Engineering an antibody Fv against a DUF982 domain-containing protein

The target was a DUF982 domain-containing protein from Alphaproteobacteria: MIEVNWGETITLYAPKYKKIEHFRTIEKAQYWLRCKWPEMTAQRSEALLKTQLAMDCLIPVGEAKNAFITAAHAAGYSTRTAT

The starting Fv, numbered sequentially along each chain: VH: DVQLQESGPSLVKPSQTLSLTCSVTGDSDPLSSWSWIRKFPGNRLEYMGYVHFADITNYNPSLKSRISITRDTSKNQYYLDLNSVTTEDTATYYCANKGIIYWGQGTLVTVSA VL: DIVLTQSPATLSVTPGNSVSLSCRASQSISDNLHWYQQKSHESPRLLIKYASTLESGIPSRFSGSGSGTDFTLSINSVETEDFGMYFCQQGNTFPLTFGGGTKLEIK

Modelled complex:
Amino acid sequence: MIEVNWGETITLYAPKYKKIEHFRTIEKAQYWLRCKWPEMTAQRSEALLKTQLAMDCLIPVGEAKNAFITAAHAAGYSTRTAT
Amino acid sequence: DVQLQESGPSLVKPSQTLSLTCSVTGDSDPLSSWSWIRKFPGNRLEYMGYVHFADITNYNPSLKSRISITRDTSKNQYYLDLNSVTTEDTATYYCANKGIIYWGQGTLVTVSA
Amino acid sequence: DIVLTQSPATLSVTPGNSVSLSCRASQSISDNLHWYQQKSHESPRLLIKYASTLESGIPSRFSGSGSGTDFTLSINSVETEDFGMYFCQQGNTFPLTFGGGTKLEIK
């Protein structure tokens, strides 16, 4: 299956998790939100909704990307977009 | 493979409620959304709305007071109710899974006295 | 609502030749444009999402390009199974809207 690309790579980093993780696709972001997310927050739930709607072609990729970044910030990550 | 089958009446009288069922079989993502779309005579497609896995709905404003989309996950069925139909609601109705990625075969509904 | 205008309405082509189908949006929709094929007596099938991402299982002779208001679906070396209707659909602004379609037929 060909995954949906954000257009840019989003990199998550937080000192307390000691890992840097890179997200190029909506599908990887949703997998992490479902299976590897550190906190069960409202922002995580919104990101799960928005990533699914974008994968289903019902909303713009940018809305899912923004929701994911917001969830990452709420979980204590710093984010960077690579160009 | 996901398989979708629309069912319901092929003829509905004006002012009645059009009620359709979408039955889904095969592998489906529990996070997916379900849509209803209709094709009018002349090939114009209209997106009617969706129901999302958290039971959140979004309806085309042109239909908002007349449309209801619901689901019964225990039966793997999705429903369309369209109230107060007129002859202008004559169309082929499709259900779609994963938003609008997998479409059913469509069912023609004629609204006529 | 965002209006999608597809042109031409009908495109006649000899198998083996290449074609391009146009979809124009009434306002910018970024890359939120998706392409569907509907053959006679079949359900619509998603070909391309987000202007240029080929859906799994779709032959590589299909490709999409464009952003903003102007979008193109290209079919390199048309095969006989490609004849049918092609629709564009925007996902930028609800309600989602479809173009009027382009009929691809044998010349």

All structures and effects on binding were predicted by computer, not measured.

Mutant 1. The heavy-chain edits L31R and S35F were made in CDR-H1 of the starting design, which had no reliable pose and hence no assignable contacts. The pair was predicted to be harmful. The mutant found no definite position on the target either, leaving the loss unexplained, and the starting design remained the parent.

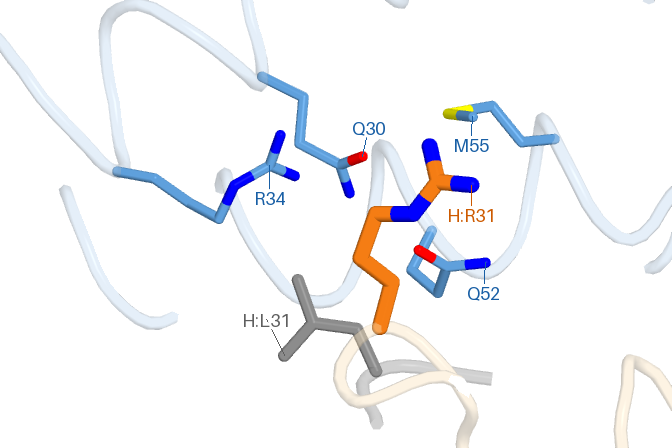
Heavy-chain L31R near target Arg34 and Gln52, with old side chains gray, new ones orange and target residues blue. In every panel, a dashed line is a polar contact in that particular model; some don't hold up in repeat predictions, and the text doesn't count them.

Mutant 2. Heavy-chain S32N (CDR-H1) and A54G (CDR-H2) replaced small residues with no known partners. The edits were predicted to be neutral. Adding an amide and removing a methyl group left the pose unresolved, and neither edit was kept.

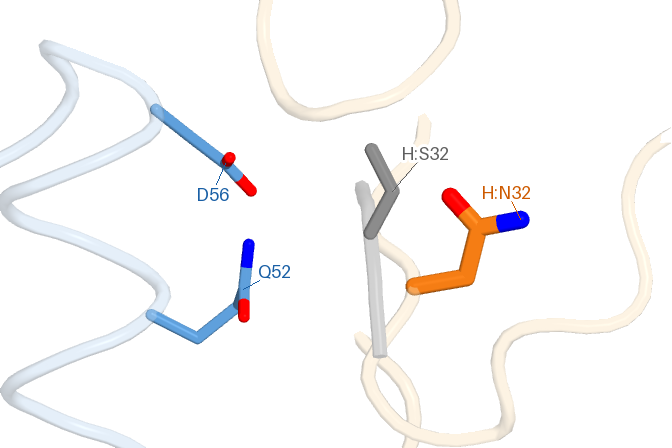
Heavy-chain S32N with target Gln52 and Asp56.

Mutant 3. Heavy-chain H52Y (CDR-H2) and G99L (CDR-H3) enlarged residues whose contacts were likewise undefined. The modelled interaction got weaker. With the pose still uncertain, neither side chain could be blamed, and both were dropped.

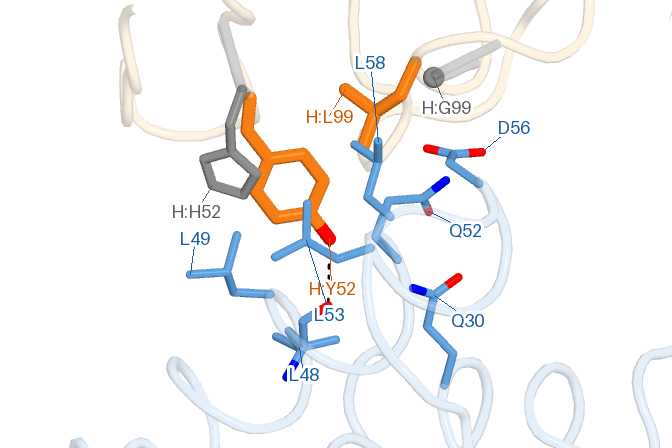
Heavy-chain H52Y and G99L with target Leu49, Leu53, Asp56 and Leu58.

Mutant 4. Heavy-chain S33Y (CDR-H1) and H52I (CDR-H2) exchanged polar residues, still without assigned partners, for more hydrophobic ones. This mutant was predicted to bind more weakly than the parent. No dependable pose emerged to show why.

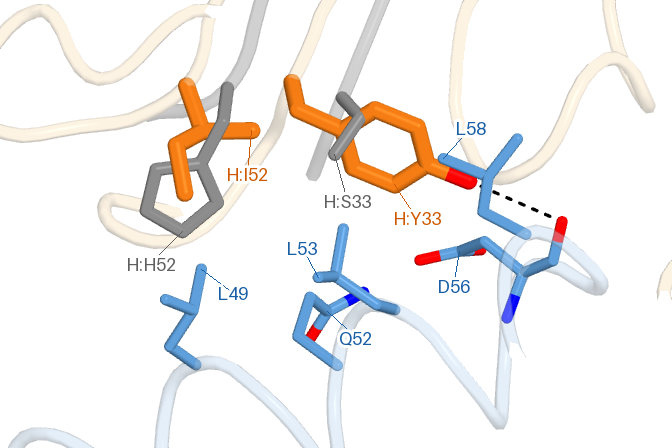
Heavy-chain S33Y and H52I with target Leu49, Leu53 and Asp56.

Mutant 5. Heavy-chain I100V (CDR-H3) was combined with light-chain Y50Q (CDR-L2), neither old residue having a defined contact. The combination was predicted to be beneficial and became the parent. A credible pose appeared, with heavy-chain Val100 against target Leu58 and light-chain Gln50 against target Val61. Smaller side chains may have let the Fv settle onto this hydrophobic stretch, although the effects of the edits could not be separated.

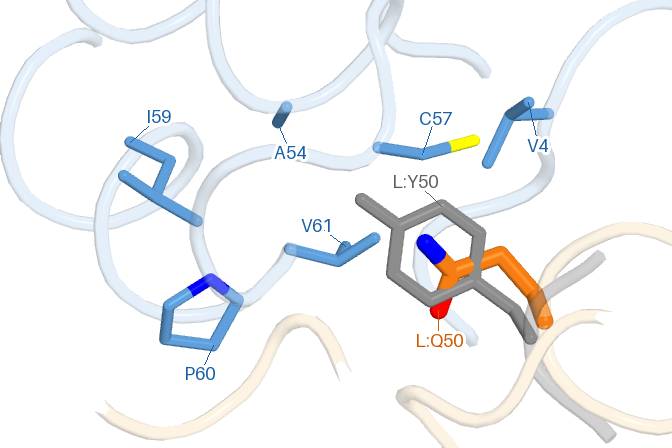
Light-chain Y50Q with target Val4, Cys57 and Val61.

Mutant 6. Light-chain E55M replaced a CDR-L2 glutamate that had no consistent contact with the target. The edit was predicted to be helpful and was carried forward. Met55 packed against Ile2 in the target's N-terminal loop, where a flexible, nonpolar side chain probably suited the isoleucine better than a carboxylate that is costly to desolvate.

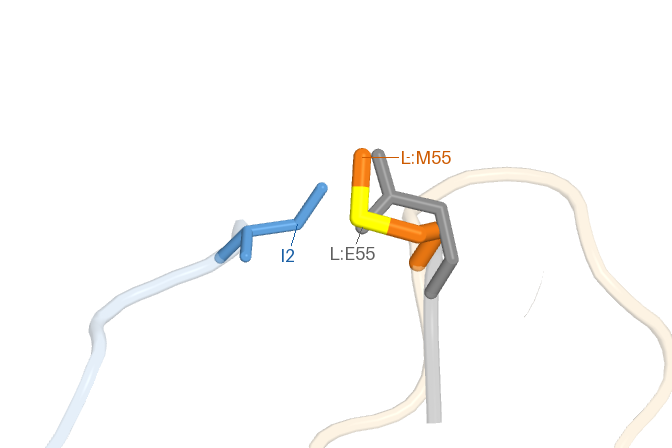
Light-chain E55M with target Ile2.

Mutant 7. Light-chain Q50Y restored the original tyrosine, and light-chain G91A added a methyl group in CDR-L3. Gln50 had rested on target Val4 and Val61, while Gly91 had only grazed the loop from Cys57 to Pro60. The modelled interaction got stronger, making this mutant the parent. Tyr50 kept the valine contacts, added Cys57 and hydrogen-bonded to the backbone of target Ala54 and Ile59, whereas Ala91 remained marginal. Elsewhere, the heavy-chain Ser33 backbone gained a hydrogen bond to target Asp56, and light-chain Asn32 and Lys49 lost bonds to the target backbone. A ring that packs while its hydroxyl reaches the main chain offered a plausible explanation, but Ala91 may have contributed.

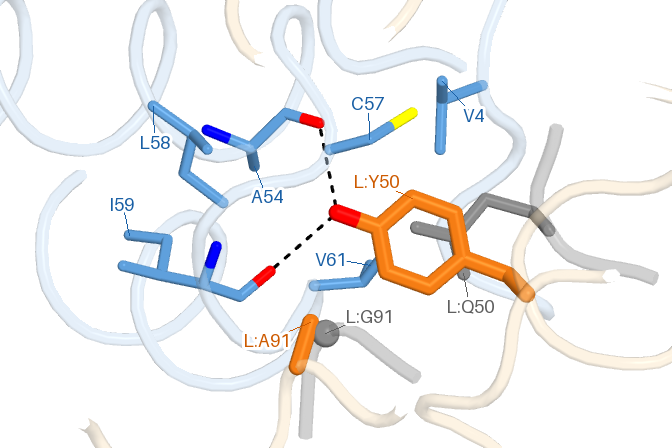
Light-chain Q50Y and G91A with target Val4, Ala54, Cys57, Ile59 and Val61.

Mutant 8. Light-chain S56L (CDR-L2) and N92W (CDR-L3) altered residues that merely brushed target Ile2 and Pro60, respectively. Together they were predicted to be deleterious. Trp92 packed on Pro60 and light-chain Ala91 met target Leu58 and Ile59, while Leu56 stayed peripheral. However, light-chain His34 lost its hydrogen bond to the target Cys57 backbone, and light-chain Tyr50 lost its packing on that residue. New contact at the rim may have come at the expense of the central fit.

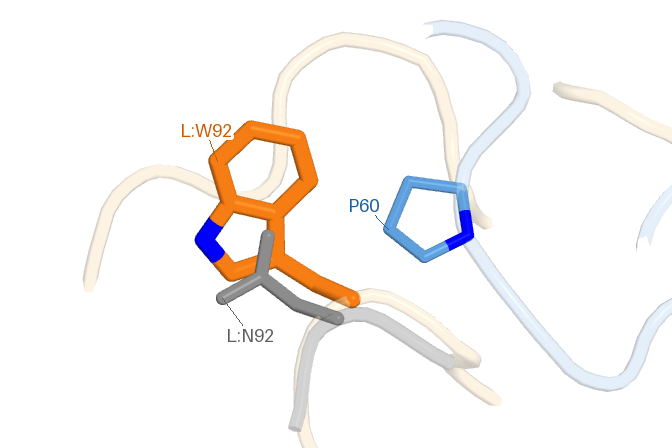
Light-chain N92W with target Pro60.

Mutant 9. Light-chain N32I (CDR-L1) and N92V put branched hydrocarbons in place of asparagines. Asn32 had lain against target Pro60, and Asn92 had been just within its reach. The mutant was predicted to bind much more weakly. Each new residue contacted Pro60 much as before, light-chain Ala91 gained target Leu58, and light-chain Tyr50 again let go of Cys57. These modest shifts did not explain so large a loss.

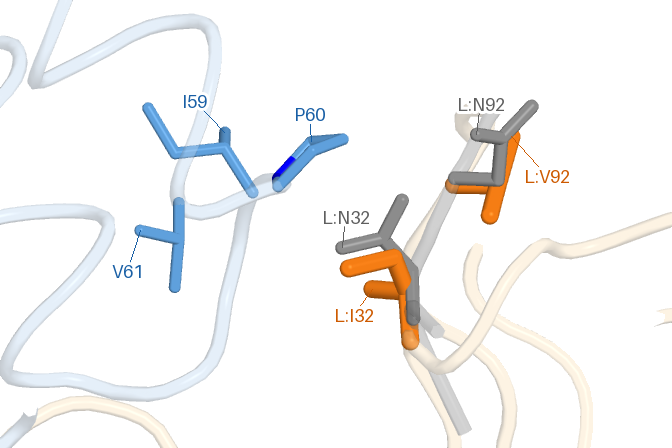
Light-chain N32I and N92V with target Ile59, Pro60 and Val61.

Mutant 10. Heavy-chain S32G was paired with heavy-chain G99R. Ser32 had made glancing contact with target Gln52 and Asp56, and Gly99 with Asp56 and Leu58. The pair was predicted to be severely harmful. Both new residues only skimmed Gln52 and Asp56, and arginine formed no salt bridge with the aspartate. Although heavy-chain Lys98 reached Asp56, heavy-chain Val100 and Ile101 came away from Cys57, and Val100 from Leu58 too. A long side chain at position 99 may have displaced CDR-H3, though Gly32 could have shared the blame.

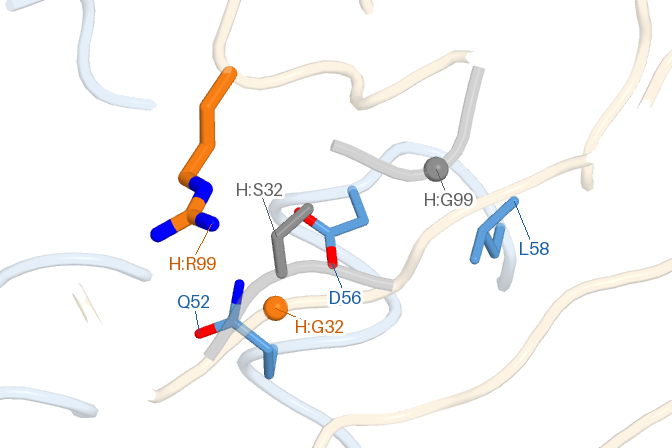
Heavy-chain S32G and G99R with target Gln52, Asp56 and Leu58.

Mutant 11. Heavy-chain G99E was a lone edit to the same glycine at the edge of target Asp56 and Leu58. The modelled interaction got far weaker, and no reliable pose remained. Repulsion from Asp56 may have contributed, but leucine and arginine here had also appeared in poorer mutants. The common inference was that this position needed glycine's small size or backbone freedom.

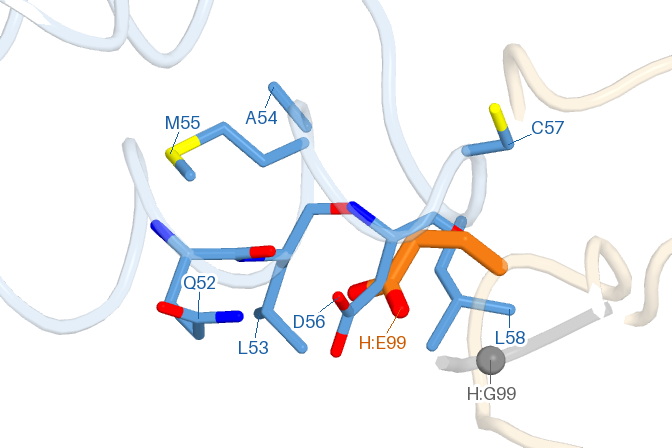
Heavy-chain G99E laid onto the parent's pose, with target Asp56, Cys57 and Leu58.

Mutant 12. Heavy-chain L31D and light-chain S56N changed a leucine that packed on target Gln52 and a serine lightly touching target Ile2. The edits were predicted to be harmless but brought no gain, and the parent was retained. Asp31 stayed on Gln52 and formed a salt bridge with target Arg34, while Asn56 brushed Met1. The ion pair may have done little more than repay the cost of desolvating its charges.

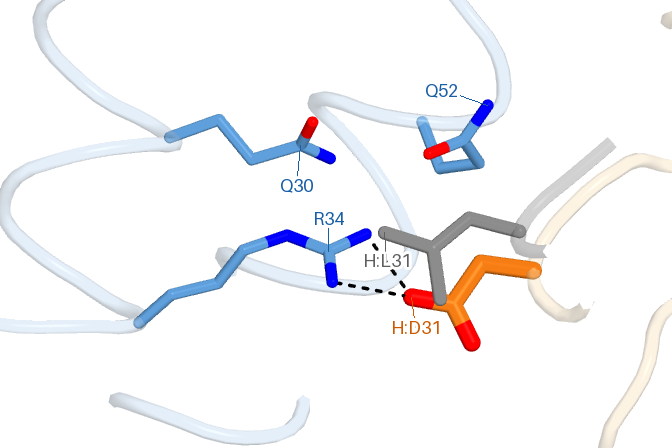
Heavy-chain L31D with target Arg34 and Gln52.

Mutant 13. Heavy-chain Y102F (CDR-H3) accompanied light-chain Y50H. Tyr102 had scarcely reached target Met1, whereas Tyr50 had packed on Val4, Cys57 and Val61 and bonded to the Ala54 and Ile59 backbone. Weaker binding was predicted. Phe102 made no lasting contact, and His50 kept the valines and Ala54 but lost Cys57 and Ile59. Other contacts rearranged, with light-chain Gln89 replacing His34 on the target Cys57 backbone and heavy-chain Ser33 losing its backbone bond to Asp56. The shorter ring probably filled tyrosine's place only in part, although Phe102 was not tested alone.

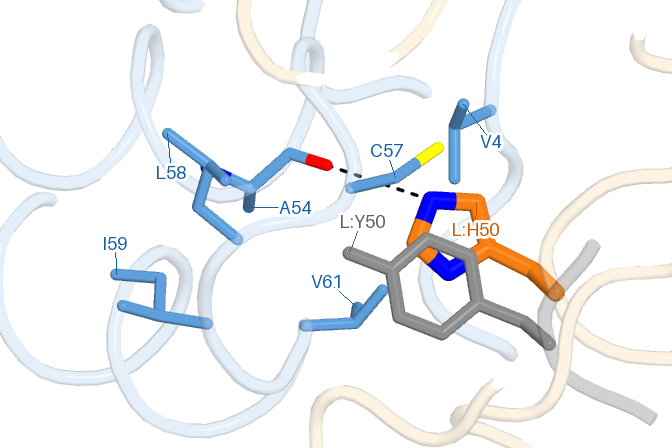
Light-chain Y50H with target Val4, Ala54, Cys57, Ile59 and Val61.

Mutant 14. Light-chain N32Y and Y50T replaced the asparagine on target Pro60 and the tyrosine that spanned Val4, Cys57, Val61 and the nearby backbone. This combination was predicted to be strongly deleterious. Tyr32 packed on Pro60 and Val61 and hydrogen-bonded to the Gly62 backbone, but Thr50 had no stable partner. Threonine was probably too short, and the ring at position 32 either failed to compensate or added to the damage.

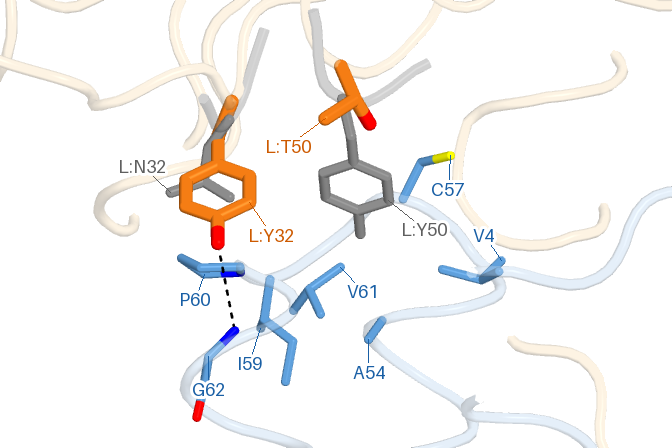
Light-chain N32Y and Y50T with target Val4, Cys57, Pro60, Val61 and Gly62.

Mutant 15. Light-chain N32D alone converted the amide resting on target Pro60 into a carboxylate. The edit was predicted to be neutral and was not adopted. Asp32 kept Pro60 and hydrogen-bonded to the Val61 backbone, while light-chain Ala91 packed on target Leu58. Aspartate's close resemblance to asparagine in shape probably explained the tolerance.

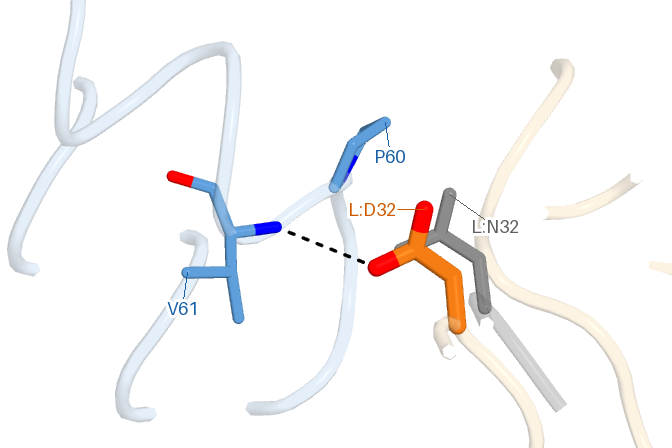
Light-chain N32D with target Pro60 and Val61.

Mutant 16. Heavy-chain H52T was combined with light-chain N32D. His52 had packed on Leu49 and Leu53 of a target helix, and Asn32 on Pro60. The mutant was predicted to bind more tightly and became the parent. Thr52 touched only Leu49, heavy-chain Phe53 took over from heavy-chain Ile56 on that leucine, and the light chain held Pro60 through Asp32 and Leu58 through Ala91. Because N32D alone had been neutral, the gain pointed to H52T, at least alongside Asp32. The compact threonine may have let CDR-H2 seat its phenylalanine against the helix.

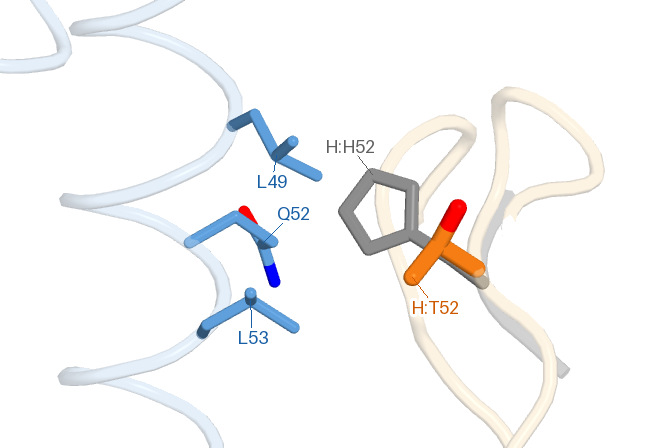
Heavy-chain H52T with target Leu49, Gln52 and Leu53.

Mutant 17. Heavy-chain L31Y and S32I enlarged adjacent CDR-H1 residues. Leu31 had packed on target Arg34 and Gln52, its backbone bonding to the latter, and Ser32 had grazed Gln52 and Asp56. The modelled interaction became much weaker. Tyr31 preserved the leucine's contacts, but Ile32 made none that persisted. Despite some new contacts elsewhere, hydrogen bonds were lost from heavy-chain Asp29 to target Gln52 and from light-chain His34 and Lys49 to the target backbone. Added bulk in CDR-H1 may have shifted the whole Fv.

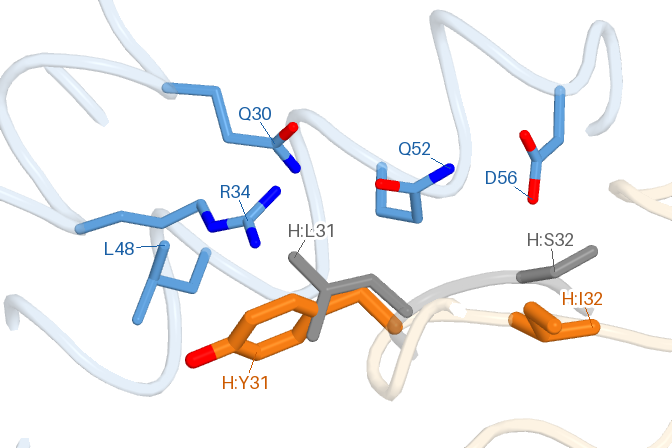
Heavy-chain L31Y and S32I with target Arg34, Gln52 and Asp56.

Mutant 18. Light-chain Y50K and S56K introduced lysines into CDR-L2. Tyr50 had held its usual packing and backbone partners, and Ser56 had lightly touched target Met1 and Ile2. The pair was predicted to be harmful. Lys56 packed on Ile2 and Lys50 on Val4 and Val61, but position 50 lost Cys57 and the bonds to Ala54 and Ile59. Light-chain Lys49 and Gln89 gained bonds to the target backbone, while CDR-H1 lost bonds to Gln52 and Asp56. Lysine probably mimicked only part of tyrosine's packing, though the edits were not separated.

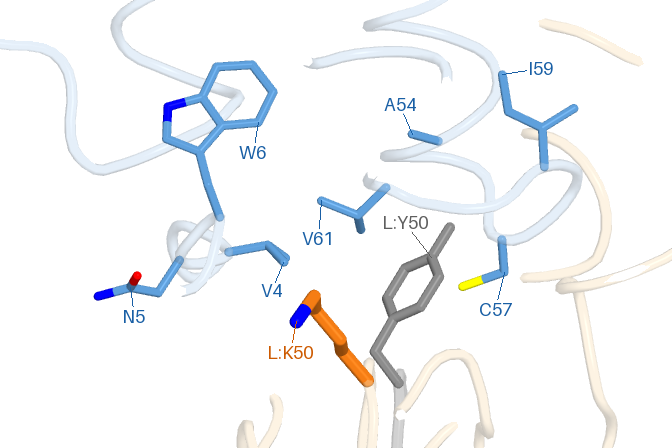
Light-chain Y50K with target Val4, Ala54, Cys57, Ile59 and Val61.

The best design was mutant 16, carrying heavy-chain H52T and I100V and light-chain N32D, E55M and G91A: VH: DVQLQESGPSLVKPSQTLSLTCSVTGDSDPLSSWSWIRKFPGNRLEYMGYVTFADITNYNPSLKSRISITRDTSKNQYYLDLNSVTTEDTATYYCANKGVIYWGQGTLVTVSA VL: DIVLTQSPATLSVTPGNSVSLSCRASQSISDDLHWYQQKSHESPRLLIKYASTLMSGIPSRFSGSGSGTDFTLSINSVETEDFGMYFCQQANTFPLTFGGGTKLEIK

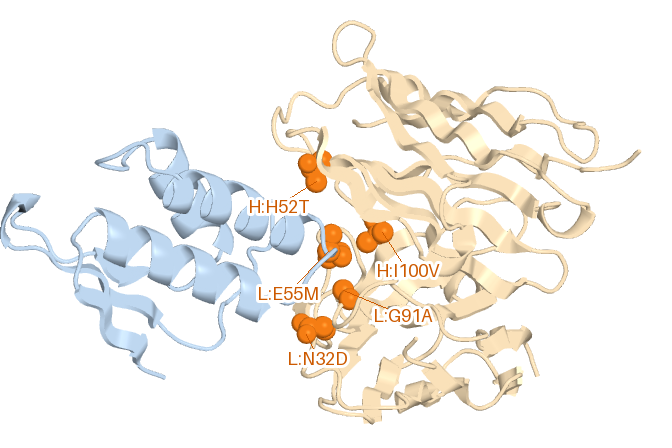
The final complex, with the target pale blue, the Fv pale orange and side chains that differ from the start as orange spheres.

This design was predicted to bind far more tightly than the starting Fv, with moderate confidence in its interface.

The predictions favored enclosing the target's Cys57–Pro60 loop with both chains. Heavy-chain Val100, Ile101 and Tyr50 and light-chain Ala91 and Leu96 supplied hydrophobic packing around Cys57 and Leu58, and light-chain His34 bonded to the Cys57 backbone. Tyrosine was preferred at light-chain 50, where it combined packing with hydrogen bonds to the target's main chain, and asparagine or aspartate at light-chain 32 beside Pro60. On the adjoining helix, the models favored compact heavy-chain Thr52 and aromatic Phe53 against Leu49, with CDR-H1 hydrogen-bonding to Gln52 and Asp56. Near the target's N-terminus, light-chain Lys49 met Ile2 and Val4, and methionine was preferred to glutamate at light-chain 55, although its Ile2 contact was not evident in the final model.

The predictions argued most directly against replacing heavy-chain Gly99. On the evidence of paired edits, they also disfavored giving up light-chain Tyr50 once the pose had formed, adding bulk at heavy-chain 31 and 32 together, and placing hydrophobic residues at light-chain 32 or 92. Above all, they favored preserving the fit around Cys57 and Leu58 over collecting new contacts at the rim.